# Reshaping a minibinder against a nucleoside phosphorylase domain-containing protein

The starting design was a 67-residue minibinder that lay against a nucleoside phosphorylase domain-containing protein, mainly using one helix and the loops near it. Every structure and binding outcome here was predicted, and nothing was measured.

Target sequence: MSTRNIHTLIHTALVAEAKPIIGHFKLRCTAKQPFNLYENEHIALIVSGMGSQNSKEALLYALSLYEPHVAINIGIAGCVDRSIAKGTLFCTTQEGLGMPFASCSSHPKALEDALHVKTTLVDMEADIFIQTLPNPIKTYVFKVVSDHLEDTIPSKTDVGNWVTKSIKLWEKYVRYEP

Starting binder: MNFFEKLFRSDKSISKQEIEEALAEYVKESGLDPDDESFEDLVDLIRSIVRYARYNDDYDLVKKFLQ

The predicted pose of the binder on its target:
Amino acid sequence: MSTRNIHTLIHTALVAEAKPIIGHFKLRCTAKQPFNLYENEHIALIVSGMGSQNSKEALLYALSLYEPHVAINIGIAGCVDRSIAKGTLFCTTQEGLGMPFASCSSHPKALEDALHVKTTLVDMEADIFIQTLPNPIKTYVFKVVSDHLEDTIPSKTDVGNWVTKSIKLWEKYVRYEP
Amino acid sequence: MNFFEKLFRSDKSISKQEIEEALAEYVKESGLDPDDESFEDLVDLIRSIVRYARYNDDYDLVKKFLQ
Repeated sequence: MSTRNIHTLIHTALVAEAKPIIGHFKLRCTAKQPFNLYENEHIALIVSGMGSQNSKEALLYALSLYEPHVAINIGIAGCVDRSIAKGTLFCTTQEGLGMPFASCSSHPKALEDALHVKTTLVDMEADIFIQTLPNPIKTYVFKVVSDHLEDTIPSKTDVGNWVTKSIKLWEKYVRYEP
Repeated sequence: MNFFEKLFRSDKSISKQEIEEALAEYVKESGLDPDDESFEDLVDLIRSIVRYARYNDDYDLVKKFLQ
């Protein structure tokens, strides 16, 4: 498969986040080492593993293979506002898209409380995703609320369902095909 | 399959309290004090391992931890 046709790079930290996206876009596995890679004609998806170091390494590896015009990070995040339902989708990079905006900060571990958090959302990789991808690649970060920092570990099924439902809201930012 | 293997293979939402209660019962039989500060560190470690194993389908890491 020619990599010069890849227009969009999708980054997920977790396999559970990737599975619904792989199914939706009909991506097929093209590598498992050093990272899991999935592709169709126009989209590549890389699964990095948790945390900023894994995400940076995966993104640099993906940039060695592809010249994408668009990059999307999609995953779950903790939300300090308890009035916001789990499964709610936000964009954290810009306003005025087809879903609401929320601020997000990345942290080295899953937070257990909102003390000292100044953003609405917390995750472990969005900041490094933005920092690693060079201009002029258009970047988007989409986050689905998975918890309210009360330290409940969501089921894998819930994570999959939340990401699945989110796709209809962000898929149009995966470049349209002619 | 021991208790921790069943916990890590479950696809239920798991609270910190549920892990604390399960660990407290386990350590009570061993003579450890569940109110010890090291108990909280162990709870945090177990929660990290559950998160990793669940979301990456890597149950073999759980088996290594339990040894």

The binder followed the target loop from D151 to S155. Binder I14 and K16 hydrogen-bonded to that loop backbone to backbone, while V50, R51 and R54, on the third helix, gathered around target I153. Binder Y55 sat among target L14, A16, I153, P154, K156 and V159. At the edges, binder D11 hydrogen-bonded to target K156 and T157, binder D57 paired with target K19 and K156, and binder K16 and R47 paired with target E112.

## R47M/Y55F

The R47M/Y55F design's predicted affinity rose above that of the start, making it the running best. Binder 47 traded its salt bridge with target E112 for contact with target I153, a natural partner for methionine. F55 kept the ring contacts but lost the hydrogen bond to the target P154 backbone. Binder D44 also no longer sat near the like-charged target E112. Either substitution could have supplied the gain.

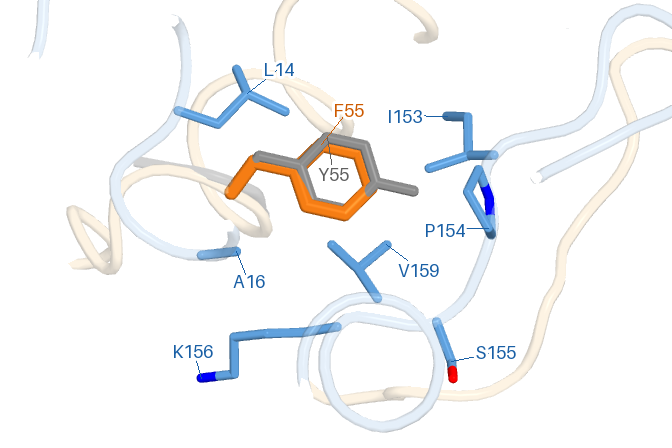
Y55F among target L14, A16, I153, P154, K156 and V159, with the old side chain gray, the new one orange and target residues blue. Here and below, any dashes link polar atoms that lie close in one sampled model; the description keeps to bonds found in a majority of the models.

## S15T/K16R

S15T/K16R probably left the binder holding the target more tightly, and both were kept. Binder R16 preserved the backbone hydrogen bond to target D151 and formed salt bridges with target E112 and D151, which K16 lacked in the running best. Arginine's broad charged tip suits neighbouring carboxylates, and this apparently outweighed binder D44 returning near target E112. T15, like serine, only grazed target D151 and T152.

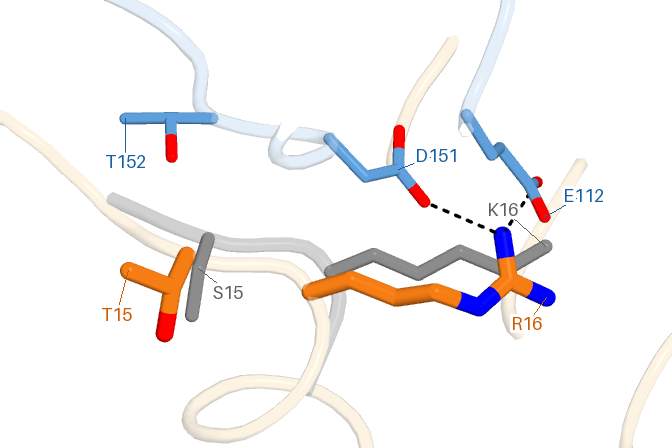
K16R and S15T beside target E112, D151 and T152.

## R16K/D57E

With R16K/D57E, predicted affinity worsened, and the running best stood. Lysine at binder 16 gave up the salt bridges to target E112 and D151. Binder E57 still paired with target K19 and K156, so the loss of arginine looked the likelier cause.

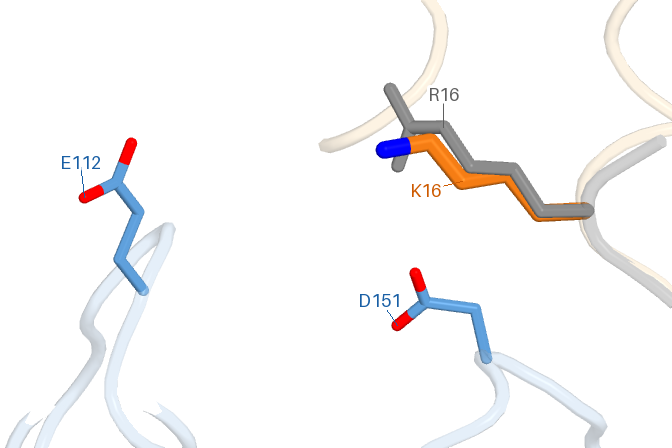
R16K beside target E112 and D151.

## M47E/F55Y

M47E/F55Y seemed to hurt predicted binding badly and was dropped. The binder had no reliable placement, so there were no new contacts to read. Tyrosine had already fitted at binder 55 in the start, which cast suspicion on M47E. It put a negative charge where methionine had touched the target's hydrophobic I153 and acidic D151.

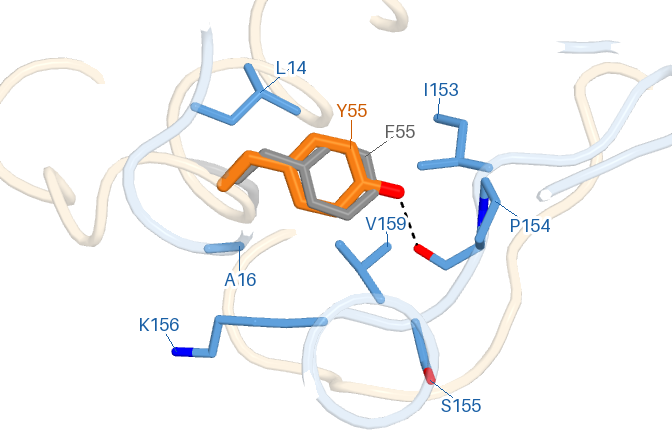
F55Y with target L14, A16, I153, P154, K156 and V159.

## D11S/D57N

Against the running best, D11S/D57N was predicted to be weaker and was not kept. Binder S11 lost the aspartate's hydrogen bonds to target K156 and T157. Binder N57 hydrogen-bonded to target K156, but a neutral amide could not maintain the salt bridges to that lysine and K19. Binder R16 lost its salt bridges too, so the effects reached across the interface.

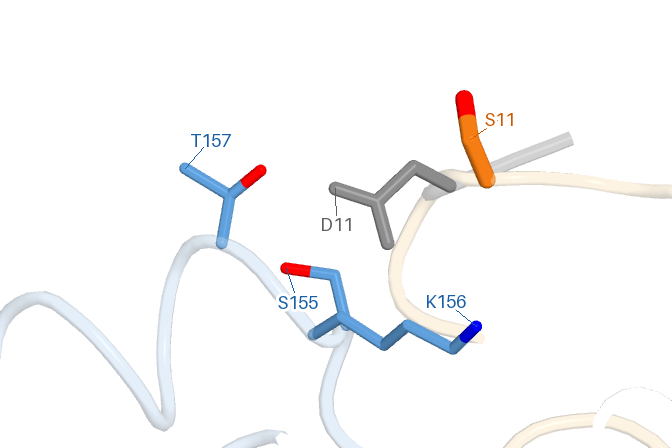
D11S beside target S155, K156 and T157.

## I14Y/D44S

The I14Y/D44S design's computed affinity sank far below the running best, and it was discarded. D44S removed an acid near target E112, which looked helpful on paper, yet no dependable complex emerged. Binder I14 had bonded backbone to backbone with target I153, and a bulky tyrosine may have crowded that pairing.

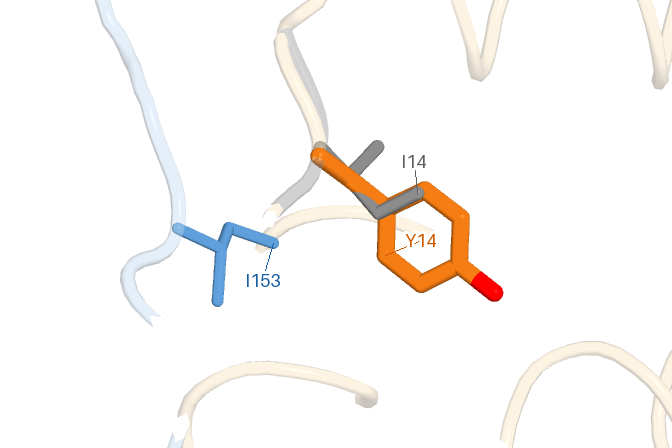
I14Y beside target I153.

## L45E/F55Y/N56M

L45E/F55Y/N56M probably tightened binding, and it became the running best. Binder Y55 regained its hydrogen bond to the target P154 backbone, and its ring exchanged contact with target A16 for M50. Where binder N56 had only brushed the surface, M56 settled against target L14, V15 and G49, a nonpolar patch well suited to methionine. Binder 45 had no lasting target contact before or after. The changes at 55 and 56 offered the likeliest explanation, though neither was tested alone.

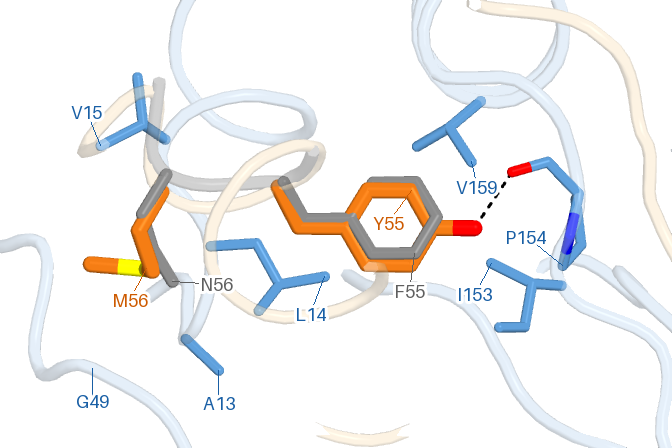
F55Y and N56M with target A13, L14, V15, G49, I153, P154 and V159.

## D11E/Y55Q

For D11E/Y55Q, predicted affinity fell sharply, and the running best stayed. The binder moved to a different pose, with Q55 hydrogen-bonding to target N54 and E11 making no consistent contact. Glutamine can hydrogen-bond, but it presumably could not replace the ring's broad hydrophobic surface.

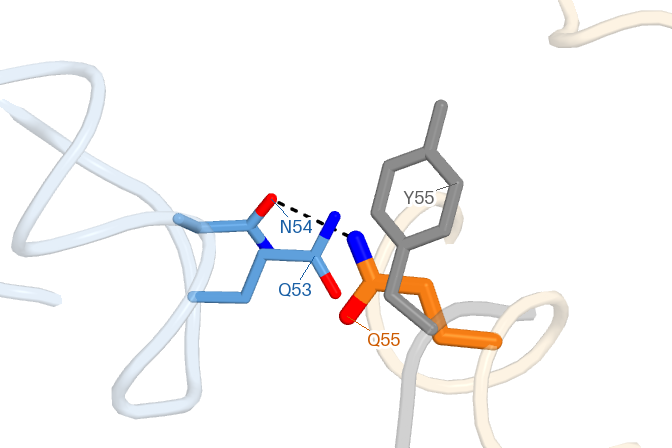
Y55Q near target Q53 and N54, with the old binder laid onto the new pose.

## I14V/D60S

I14V/D60S appeared to help predicted binding and was carried forward. Binder V14 kept both the backbone hydrogen bond and the side-by-side contact with target I153, while binder 60 had no steady part in the interface. Binder R51 gained a salt bridge with target D151. That may have reflected a small repositioning, but the substituted residues' own contacts did not explain the gain.

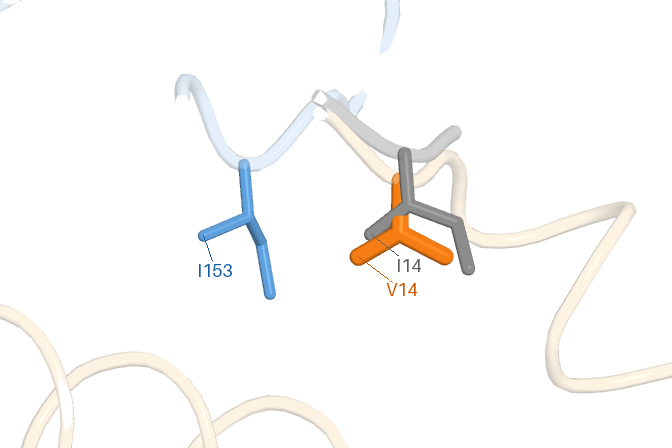
I14V beside target I153.

## R51D/R54I

Compared with the running best, R51D/R54I was predicted to be far weaker and was rejected, with no trustworthy pose. R51D put an acid where arginine had paired with target D151, inviting repulsion. R54I removed the side chain that had hydrogen-bonded to the target backbone at I153 and P154. Either could have been costly.

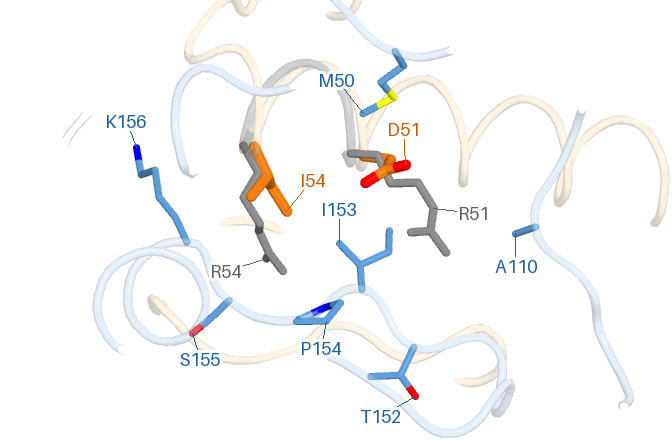
R54I and R51D with target M50, T152, I153, P154, S155 and K156.

## D11E/D36P/Y55N

The D11E/D36P/Y55N design's modelled affinity dropped far below the running best, and it was set aside without a settled pose. Asparagine at binder 55 was probably too small and polar for the ring's pocket, and E11 lengthened a side chain that had fitted against target K156 and T157. Binder 36 had no steady target contact, though proline could have altered its loop.

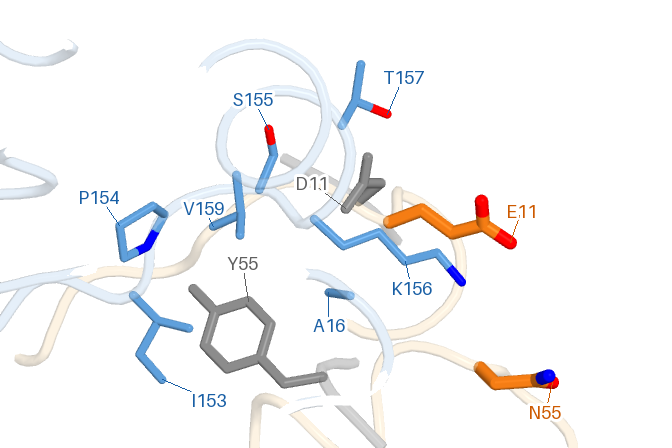
Y55N and D11E near target A16, I153, P154, K156, T157 and V159, with the variant laid onto the earlier design's pose.

## D11G/R16K/M56L

D11G/R16K/M56L probably left binding much weaker, and none was kept. The model could not place this binder with confidence. Glycine removed binder 11's hydrogen-bonding side chain, and lysine at 16 had previously lost the salt bridges to target E112 and D151. Branched leucine might also have fitted target L14, V15 and G49 less well than methionine, but this design could not show that.

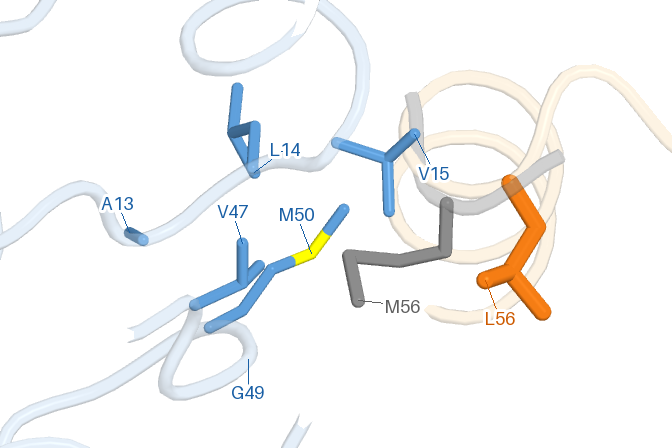
M56L near target L14, V15, G49 and M50, with the variant laid onto the earlier design's pose.

## D11E/Y55R

Predicted affinity worsened greatly with D11E/Y55R, which was also dropped. The binding mode was uncertain. Arginine at binder 55 would have brought a positive charge into a mostly nonpolar pocket bordered by target K156, and the longer E11 may have added to the trouble.

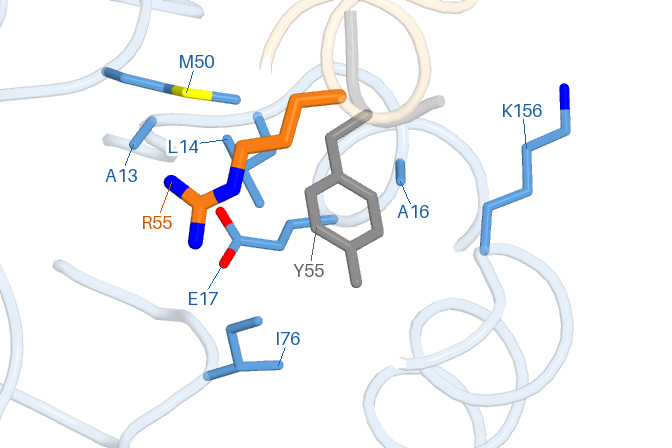
Y55R near target L14, A16, E17, M50 and K156, with the variant laid onto the earlier design's pose.

## D11E/R54I/D57E

D11E/R54I/D57E looked very damaging to predicted binding, so the running best held. Binder E11 only skimmed target S155 and T157 and lost the aspartate's hydrogen bonds, suggesting that length mattered as well as charge. Binder I54 touched target K156 but could not hydrogen-bond to the loop backbone as arginine had. Binder E57 kept the salt bridge to target K19 and lost the one to K156.

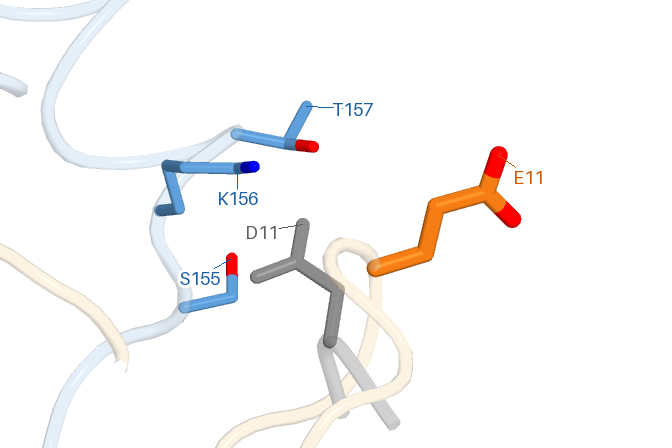
D11E beside target S155, K156 and T157.

## D11F/Y52K

Next to the running best, D11F/Y52K came out far weaker in the prediction and was not adopted. It gave no credible pose. Phenylalanine at binder 11 had no way to accept hydrogen bonds from the target backbone at K156 and T157. Binder Y52 had made only glancing contact with target M50, so its contacts said little about the lysine's effect.

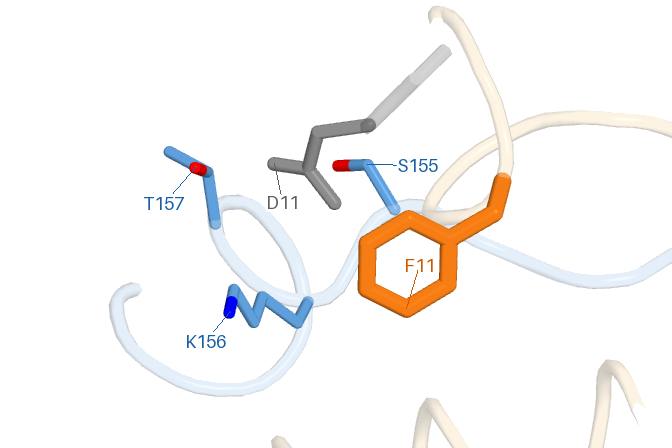
D11F near target S155, K156 and T157, with the variant laid onto the earlier design's pose.

## Y55K/Y59H

The Y55K/Y59H design's expected affinity fell well below the running best, and it was discarded with its pose unresolved. Binder Y59 had been only marginally in touch with target K156. The likelier problem was binder K55, a charged chain in place of the ring, this time with D11 intact.

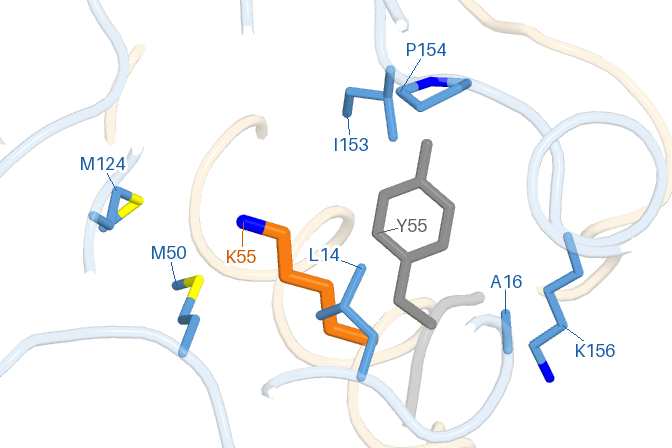
Y55K with target L14, A16, M50, I153, P154 and K156.

## What the predictions favor

The best design overall came from the I14V/D60S step. It carried I14V/S15T/K16R/L45E/R47M/N56M/D60S relative to the start, had a confidently modelled interface, and was predicted to bind far better.

Final binder: MNFFEKLFRSDKSVTRQEIEEALAEYVKESGLDPDDESFEDLVDEIMSIVRYARYMDDYSLVKKFLQ

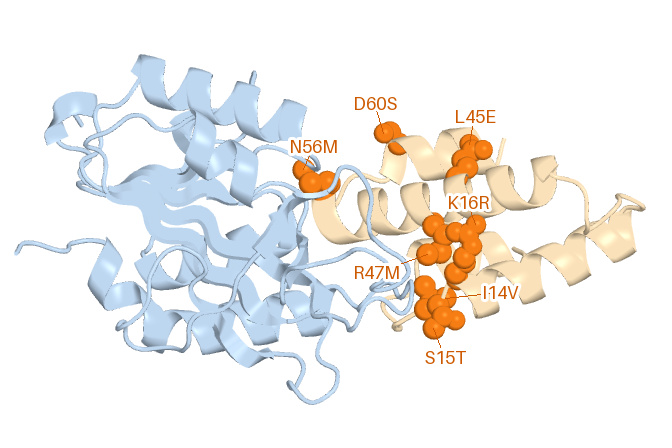
The whole final complex, with the target pale blue, the binder pale orange and side chains that differ from the start as orange spheres.

Since substitutions always came in groups, the preferences at individual positions remain inferences. The predictions favored a hydrophobic centre: an aromatic ring at binder 55, methionine at 56 against target L14 and V15, and valine at 14 and 50 with methionine at 47 around target I153.

Around that centre, they favored arginines at binder 16 and 51 for the target's acidic E112/D151 patch, and arginine at 54 for the loop backbone. Short aspartates suited binder 11, at the backbone of target K156 and T157, and binder 57, between target K19 and K156.

The predictions argued against replacing the ring at 55 with an amide or a charged chain, putting acids at 47 or 51, adding bulk at 14, or giving up D11, R16 or R54. Even conservative swaps such as D11E and R16K appeared only in designs predicted to bind less well.